Engineer: Which surface of the target does this antibody cover?

Analyst: A patch of strands and adjoining loops on beta-L-arabinobiosidase (HypBA2) from Bifidobacterium longum subsp. longum. It mixes charged side chains, exposed backbone, and proline and tyrosine rings.

Engineer: The target sequence is: TNVDSASKSTTNVAKDADVTGTTYAEKDTNYPAKNAVDGKTVMESFWGTKGSENKTDTLNIKFKDGKQKIDDIRLYFYQSSSSQTISGYAEPANYKLEYQKDDGTWAPIADQVRTPNYAGANYNRIQFTPVETTTIRVTFTPQAGMAVGVKEIEAYNT

The starting antibody Fv is: VH: QVQLVQSGAEVKKPGASVKVSCKAFGYTFTGHYLHWVRQAPGQGLEWVGWINPNSGDTNYAQKFQGRVTMTRDTSISTAYMELSRLRSDDTAVYYCARVRWGYDAFDIWGQGTMVTVSS VL: DIQMTQSPSSVSASVGDRVTIACRASQSISSYLNWYQQRPGKAPQLLIYAASSLQSGVPSRFSGSGSGTDFTLTINSLQPEDFATYYCQQSYYEPWTFGGGTKLEIK

Modelled complex:
Amino acid sequence: TNVDSASKSTTNVAKDADVTGTTYAEKDTNYPAKNAVDGKTVMESFWGTKGSENKTDTLNIKFKDGKQKIDDIRLYFYQSSSSQTISGYAEPANYKLEYQKDDGTWAPIADQVRTPNYAGANYNRIQFTPVETTTIRVTFTPQAGMAVGVKEIEAYNT
Amino acid sequence: QVQLVQSGAEVKKPGASVKVSCKAFGYTFTGHYLHWVRQAPGQGLEWVGWINPNSGDTNYAQKFQGRVTMTRDTSISTAYMELSRLRSDDTAVYYCARVRWGYDAFDIWGQGTMVTVSS
Amino acid sequence: DIQMTQSPSSVSASVGDRVTIACRASQSISSYLNWYQQRPGKAPQLLIYAASSLQSGVPSRFSGSGSGTDFTLTINSLQPEDFATYYCQQSYYEPWTFGGGTKLEIK
């Protein structure tokens, strides 16, 4: 989907984004929301929702360079294993992707092609009809008894 | 053509179980969640729950927890809903429906299966 | 659970009229509001998704609007085939919930 080759970028525009609109971060922990946009997909650098009393939690991503055209989001989840000391995390049961329109209201990103179609344990690629926006948000529904960890969210114009 | 085809009407006595099938045609069965929704005669629509056909994972409305089981057979692209310990107020048309990613709406519905519970 | 309040519960109107049906969520559901048409004896059919987007094959006389908590379905220039019950439905929070329905009678 080549709409404007002069403005096309292979750069992750979500890196170092403003995440202050995020609904929760685990208190007294190394798993703050900024870990989801720091450019690292390693297991120790994730945003964690453990301890949240919310039914869902939303990661809010305001691009540092203002309005961007994007058509490709990549989500990397953290999941606990029996051999790890960080317990209680699994990929979400569901996630919803939205972008902020110019009038400040939110809309679902339409026409998504997800790979995999459901939330995958680690890597998820979501391709869609390009949107122009300053801000995206992702709302996660956890699996019963689990919390959600997001190692990274990336956004591209491909 | 994309469609969902459900099994035929059932008449059951209180305390029995019923198993309704939903066969998918024209799309990749494991690529979309299937939901079940019921409608009692003359009443509105009530959500029962969903199954992820790829993993077999399910989530049920609390009202049905412990009485409903959703399963699937990916080799024949078919989902099932089993409701046990039937009561007269379980009398309803039961629908399966496919969810479209992005906007999360039921874009394809089965024709419905009438389940009647009477003594 | 999100309560969906739909009004009116029924309406009678003439062919050619404009009808508006309201749907209100008990808390914000963003734009995850869908509208379905159910003709007697038939399964529901999707009309509007994401509050305002028209499903493929649905006549342009149907439109939807709203975000957050307040949503509206509008049917312009009613046709005889529009006799049906209409349901709104939110898909933002589980359990997904439906409005109580609006029965539209054409006179």

How should I read the positions and results?

Analyst: H: and L: mark the antibody's heavy and light chains, and unprefixed numbered residues belong to the target. Numbering is sequential along each chain, without an antibody scheme. However believable, the structures and binding effects are all computed rather than measured. Each mutant is compared with the parent sequence, the best design so far.

Engineer: What happens with H: asparagine 54 to arginine and L: glutamate 94 to threonine?

Analyst: The pair is predicted to weaken binding greatly. In the parent sequence, H:Asn54 in CDR-H2 rests against Tyr118, while L:Glu94 in CDR-L3 has no stable partner. The mutant cannot be placed reliably, so its contacts are unknown.

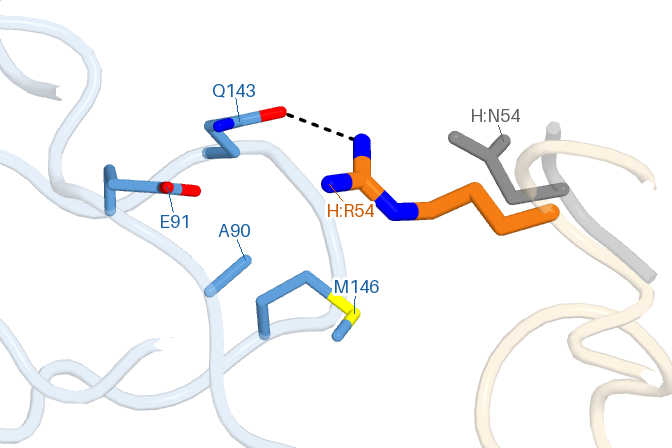
H: asparagine 54 to arginine near Ala90, Glu91 and Gln143, with the old binder overlaid on the new pose, the old side chain gray, the new orange and target residues blue. The close-ups each come from a single predicted structure, whose polar contacts are dashed; only those that persist from model to model count as bonds in the text.

Engineer: And L: serine 31 to asparagine, with L: glutamate 94 to threonine?

Analyst: Predicted binding is much weaker. L:Ser31 in CDR-L1 hydrogen-bonds to the Trp106 backbone. A longer side chain might not fit that geometry, but the mutant's pose is too uncertain to tell.

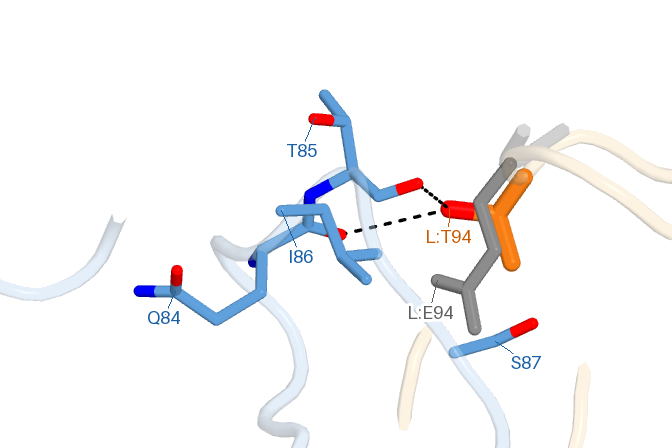
L: glutamate 94 to threonine near Gln84 through Ser87, with the old binder overlaid on the new pose.

Engineer: What about H: asparagine 54 to aspartate, with L: glutamate 94 to threonine?

Analyst: This too is predicted to weaken binding sharply. Aspartate keeps the shape of the residue beside Tyr118 while adding negative charge, and no dependable pose emerges.

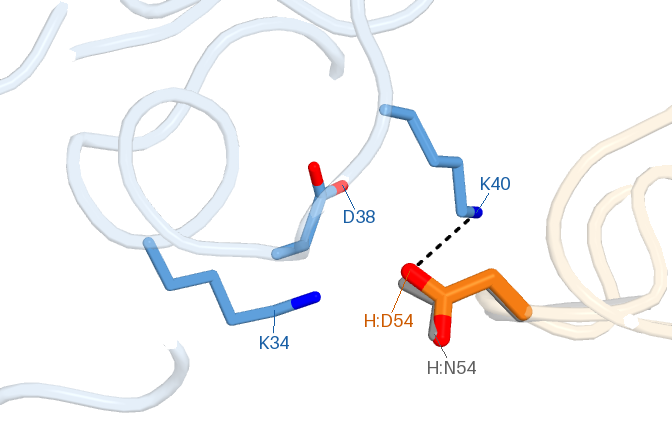
H: asparagine 54 to aspartate near Lys34, Asp38 and Lys40, with the old binder overlaid on the new pose.

Engineer: H: asparagine 54 to tyrosine, alongside L: glutamate 94 to threonine?

Analyst: Far weaker binding is predicted. A ring could in principle stack on Tyr118, but there is no trustworthy arrangement to support that.

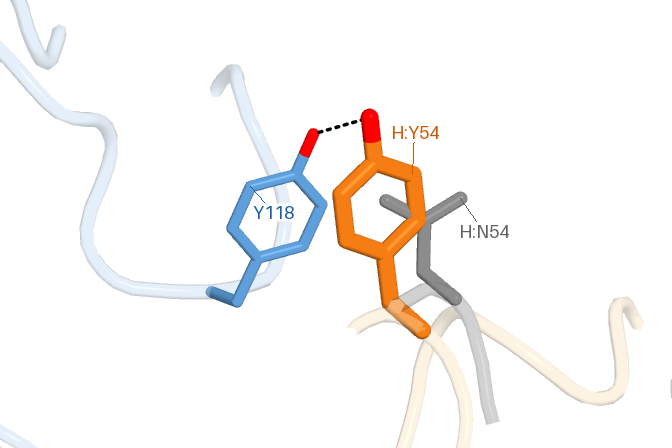
H: asparagine 54 to tyrosine, shown with Tyr118.

Engineer: And L: alanine 50 to tyrosine, with L: glutamate 94 to threonine?

Analyst: It is predicted to weaken binding severely, so the starting design remains the parent sequence. L:Ala50 in CDR-L2 lies against Pro108, where a ring may be too bulky, though the new pose is unresolved. These mutants all share L:Thr94, whose branched side chain might disturb CDR-L3, but none isolates it.

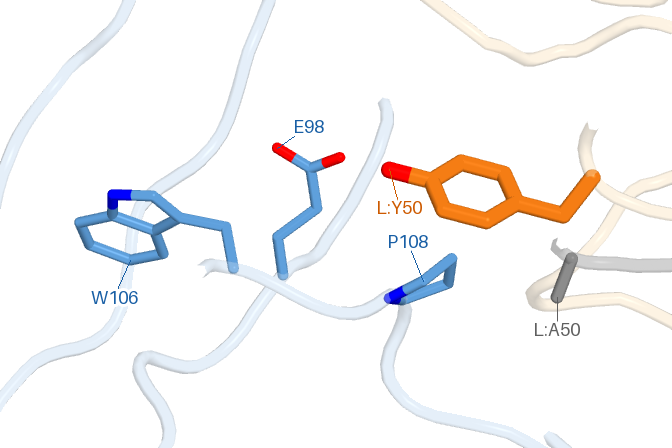
L: alanine 50 to tyrosine, shown with Glu98, Trp106 and Pro108.

Engineer: Consider H: arginine 100 to proline, L: glutamine 27 to glutamate, L: serine 53 to arginine, L: tyrosine 92 to tryptophan and L: glutamate 94 to tyrosine.

Analyst: Together they are predicted to strengthen binding, and this mutant becomes the parent sequence. In CDR-L3, L:Trp92 keeps the packing against Lys96 and extends to Thr139, L:Tyr94 grazes Asn94, and the unchanged L:Tyr93 gains contact with Lys55. L:Arg53 in CDR-L2 newly brushes Tyr99 and Ala110, while L:Glu27 in CDR-L1 stays unengaged. In CDR-H3, H:Pro100 gives up a salt bridge to Asp111.

Broader aromatic packing may explain the gain, but no single replacement can be credited. L:Glu94 is evidently dispensable in this combination.

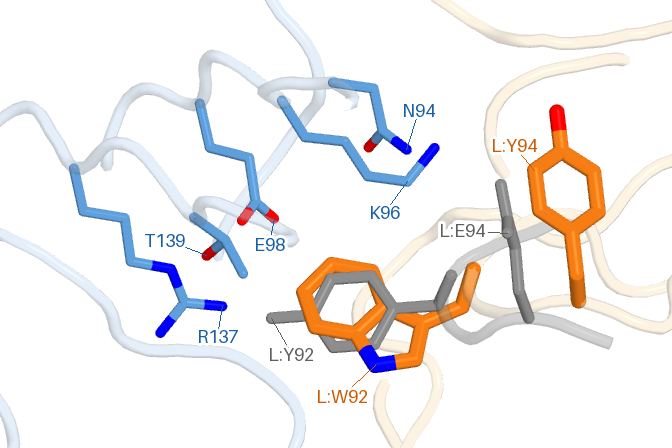
L: tyrosine 92 to tryptophan and L: glutamate 94 to tyrosine, shown with Asn94, Lys96 and Thr139.

Engineer: What of H: proline 100 to arginine, with L: tryptophan 96 to tyrosine?

Analyst: Predicted binding is essentially unchanged, so the parent sequence stays. H:Arg100 does not recover its salt bridge. L:Tyr96 in CDR-L3 lightly touches Asn94 and Lys96, where tryptophan has no lasting contact.

The antibody shifts: H:Tyr33 hydrogen-bonds to the Ala93 backbone, H:Trp50 meets Ala93, and H:Asn54 hydrogen-bonds to Tyr118. Meanwhile L:Ser31 loses its bond to Trp106 and L:Ala50 leaves Pro108. The gains and losses may cancel.

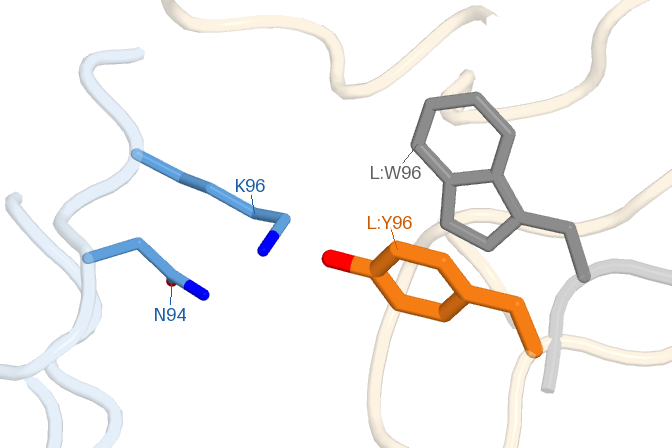
L: tryptophan 96 to tyrosine, shown with Asn94 and Lys96.

Engineer: How about H: glycine 102 to serine, L: serine 30 to tyrosine, L: tyrosine 32 to threonine and L: tryptophan 92 to serine?

Analyst: That set is predicted to weaken binding greatly, leaving no reliable pose. In the parent sequence's CDR-L1, L:Ser30 hydrogen-bonds to Glu98 and L:Tyr32 lies across Lys96, Glu98 and Pro108. L:Trp92 covers Lys96 and Thr139, and H:Gly102 in CDR-H3 skims Pro108, Ile109 and Gln112. Removing both rings plausibly hollows out the interface, though the other replacements may contribute.

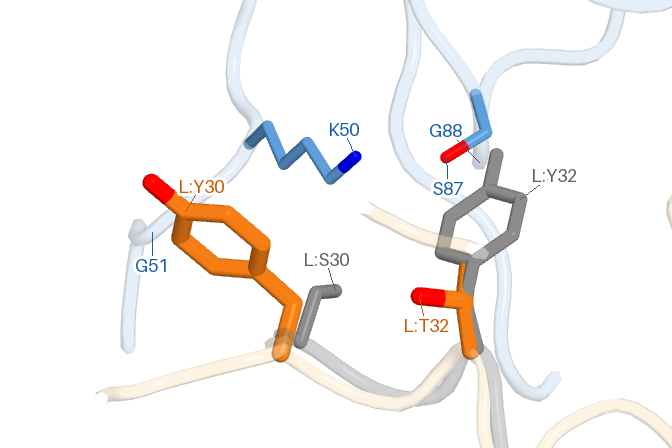
L: tyrosine 32 to threonine and L: serine 30 to tyrosine near Lys50, Gly51, Ser87 and Gly88, with the old binder overlaid on the new pose.

Engineer: And H: glycine 102 to glutamine, L: serine 30 to glutamate and L: serine 31 to phenylalanine?

Analyst: Binding is expected to be far weaker, and the parent sequence stands. Without a settled pose, the reasons are conjecture: L:Glu30 could repel Glu98, L:Phe31 lacks a hydroxyl for the Trp106 backbone, and H:Gln102 may crowd the surface near Pro108.

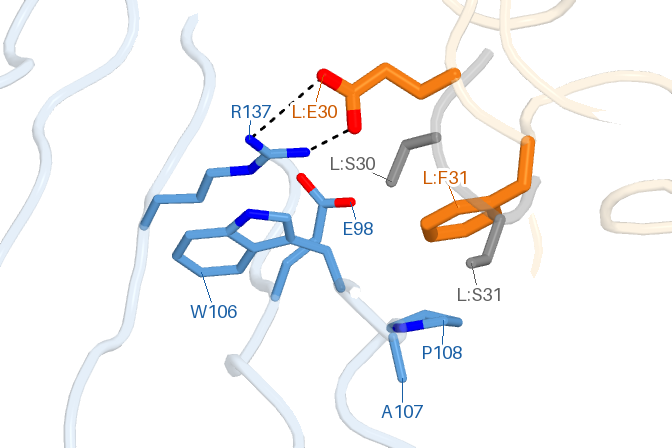
L: serine 31 to phenylalanine and L: serine 30 to glutamate, shown with Glu98, Trp106 and Pro108.

Engineer: Consider H: aspartate 57 to asparagine, H: proline 100 to tyrosine, L: tyrosine 93 to threonine and L: tryptophan 96 to tyrosine.

Analyst: This mutant is predicted to strengthen binding and becomes the parent sequence. H:Asn57 in CDR-H2 makes a hydrogen bond to Gln143 that aspartate lacks. H:Tyr100, like proline, finds no steady partner. L:Thr93 only grazes Lys55 and Thr56, where tyrosine packs, and L:Tyr96 brushes Asn94 and Lys96.

The pose shifts with the same gains and losses as in the earlier L:Tyr96 mutant, and H:Asp104 also loses its salt bridge to Lys96. L:Tyr96 may drive the shift and the Gln143 bond may tip the balance, but neither is isolated.

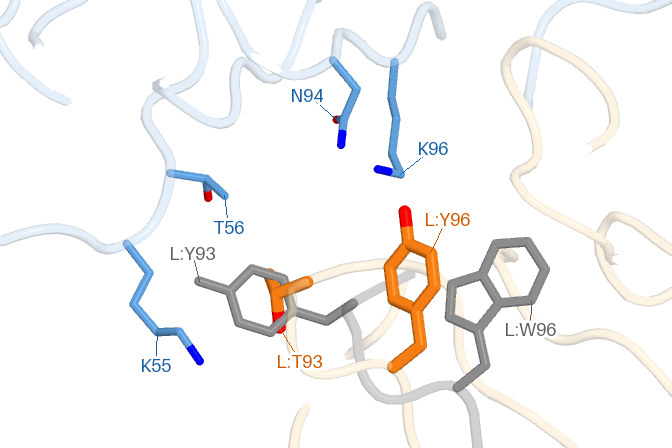
L: tyrosine 93 to threonine and L: tryptophan 96 to tyrosine, shown with Lys55, Thr56, Asn94 and Lys96.

Engineer: What does H: asparagine 52 to histidine do?

Analyst: It is predicted to weaken binding and is dropped. This CDR-H2 position goes from grazing Tyr118 to packing against it, and CDR-H3 gains contacts with Asn117, Ile109 and Ala110. However, H:Trp50 loses its packing on Ala93, H:Asn54 its packing on Tyr118, and H:Asn57 its bond to Gln143. The ring seems to gain its contact at its neighbors' expense.

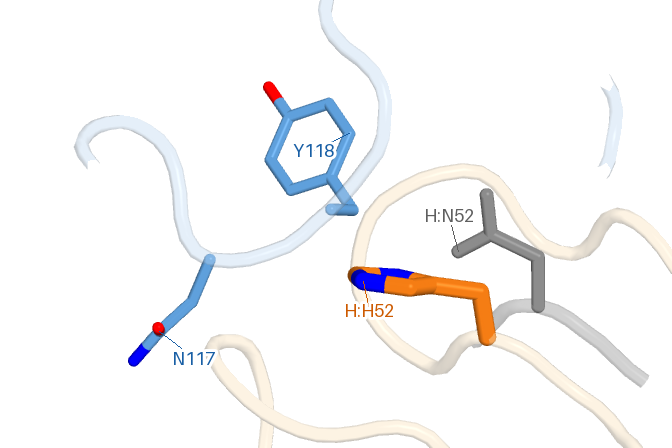
H: asparagine 52 to histidine, shown with Asn117 and Tyr118.

Engineer: And L: serine 31 to alanine with L: arginine 53 to tryptophan?

Analyst: Slightly stronger binding is predicted, and both replacements enter the parent sequence. L:Ala31 rests on Pro108 as serine does, and with the Trp106 bond already gone, the hydroxyl probably matters little. L:Arg53, by now salt-bridged to Asp111, gives way to a ring lying on Pro108 and Ala110. Covering that nonpolar patch may be worth a little more than the charge pair.

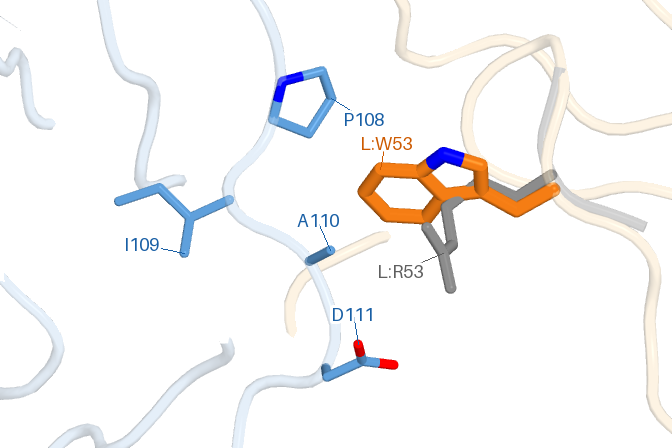
L: arginine 53 to tryptophan, shown with Pro108, Ile109, Ala110 and Asp111.

Engineer: What about H: tryptophan 50 to leucine?

Analyst: Binding is predicted to stay about level, so the parent sequence is kept. The smaller CDR-H2 side chain loses contact with Ala93, suggesting that this packing adds little. Lys96 also trades a hydrogen bond with the L:Trp92 backbone for one with L:Tyr96.

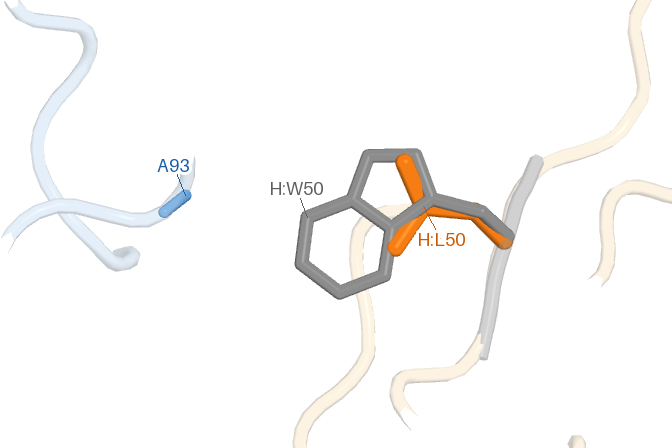
H: tryptophan 50 to leucine, shown with Ala93.

Engineer: And H: tyrosine 33 to leucine?

Analyst: That is predicted to weaken binding slightly and is not kept. Leucine in CDR-H1 still meets Tyr118, but loses tyrosine's packing on Ala93 and the hydrogen bond to its backbone. The surviving contact may limit the cost.

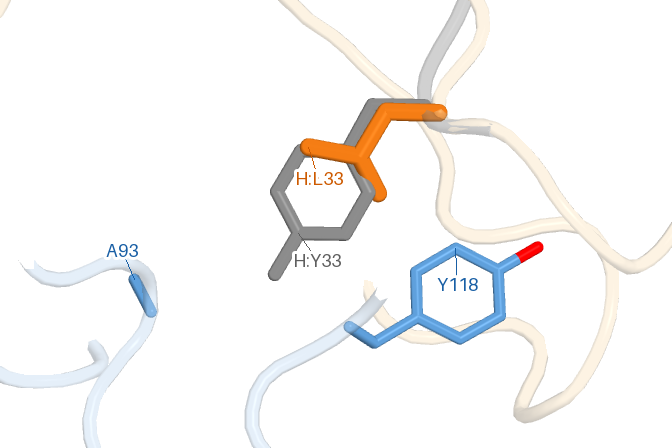
H: tyrosine 33 to leucine, shown with Ala93 and Tyr118.

Engineer: Which design is best overall?

Analyst: The one carrying H:Asn57, H:Tyr100, L:Glu27, L:Ala31, L:Trp53, L:Trp92, L:Thr93, L:Tyr94 and L:Tyr96. It is predicted to bind far more strongly than the start, with a confidently modelled interface in which H:Asp104 again pairs with Lys96.

Its sequence is: VH: QVQLVQSGAEVKKPGASVKVSCKAFGYTFTGHYLHWVRQAPGQGLEWVGWINPNSGNTNYAQKFQGRVTMTRDTSISTAYMELSRLRSDDTAVYYCARVYWGYDAFDIWGQGTMVTVSS VL: DIQMTQSPSSVSASVGDRVTIACRASESISAYLNWYQQRPGKAPQLLIYAASWLQSGVPSRFSGSGSGTDFTLTINSLQPEDFATYYCQQSWTYPYTFGGGTKLEIK

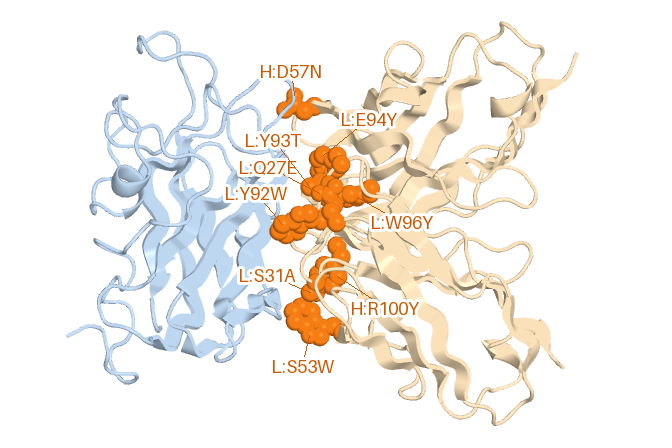
The whole final complex, with the target pale blue, the binder pale orange and side chains that differ from the start as orange spheres.

Engineer: What does this target want from a binder?

Analyst: The predictions favor aromatic rings over its strands: L:Tyr32 and L:Trp92 around Lys96 and Glu98, L:Trp53 on Pro108, L:Tyr94 by Asn94 and Thr141, and H:Tyr33 bonding to the Ala93 backbone. In CDR-H3, H:Trp101 covers Arg114 and Asn117, while H:Tyr103 bonds to the backbone of the Ile109 to Gln112 loop. Short polar side chains complete the fit, with H:Asp104 at Lys96, L:Ser30 at Glu98 and H:Asn57 at Gln143.

H:50 and H:100 appear more tolerant. The predictions disfavor histidine at H:52 and, mildly, leucine at H:33. From combined replacements only, they also argue against threonine at L:94, removing the rings at L:32 and L:92, and enlarging L:30, L:31 or H:102.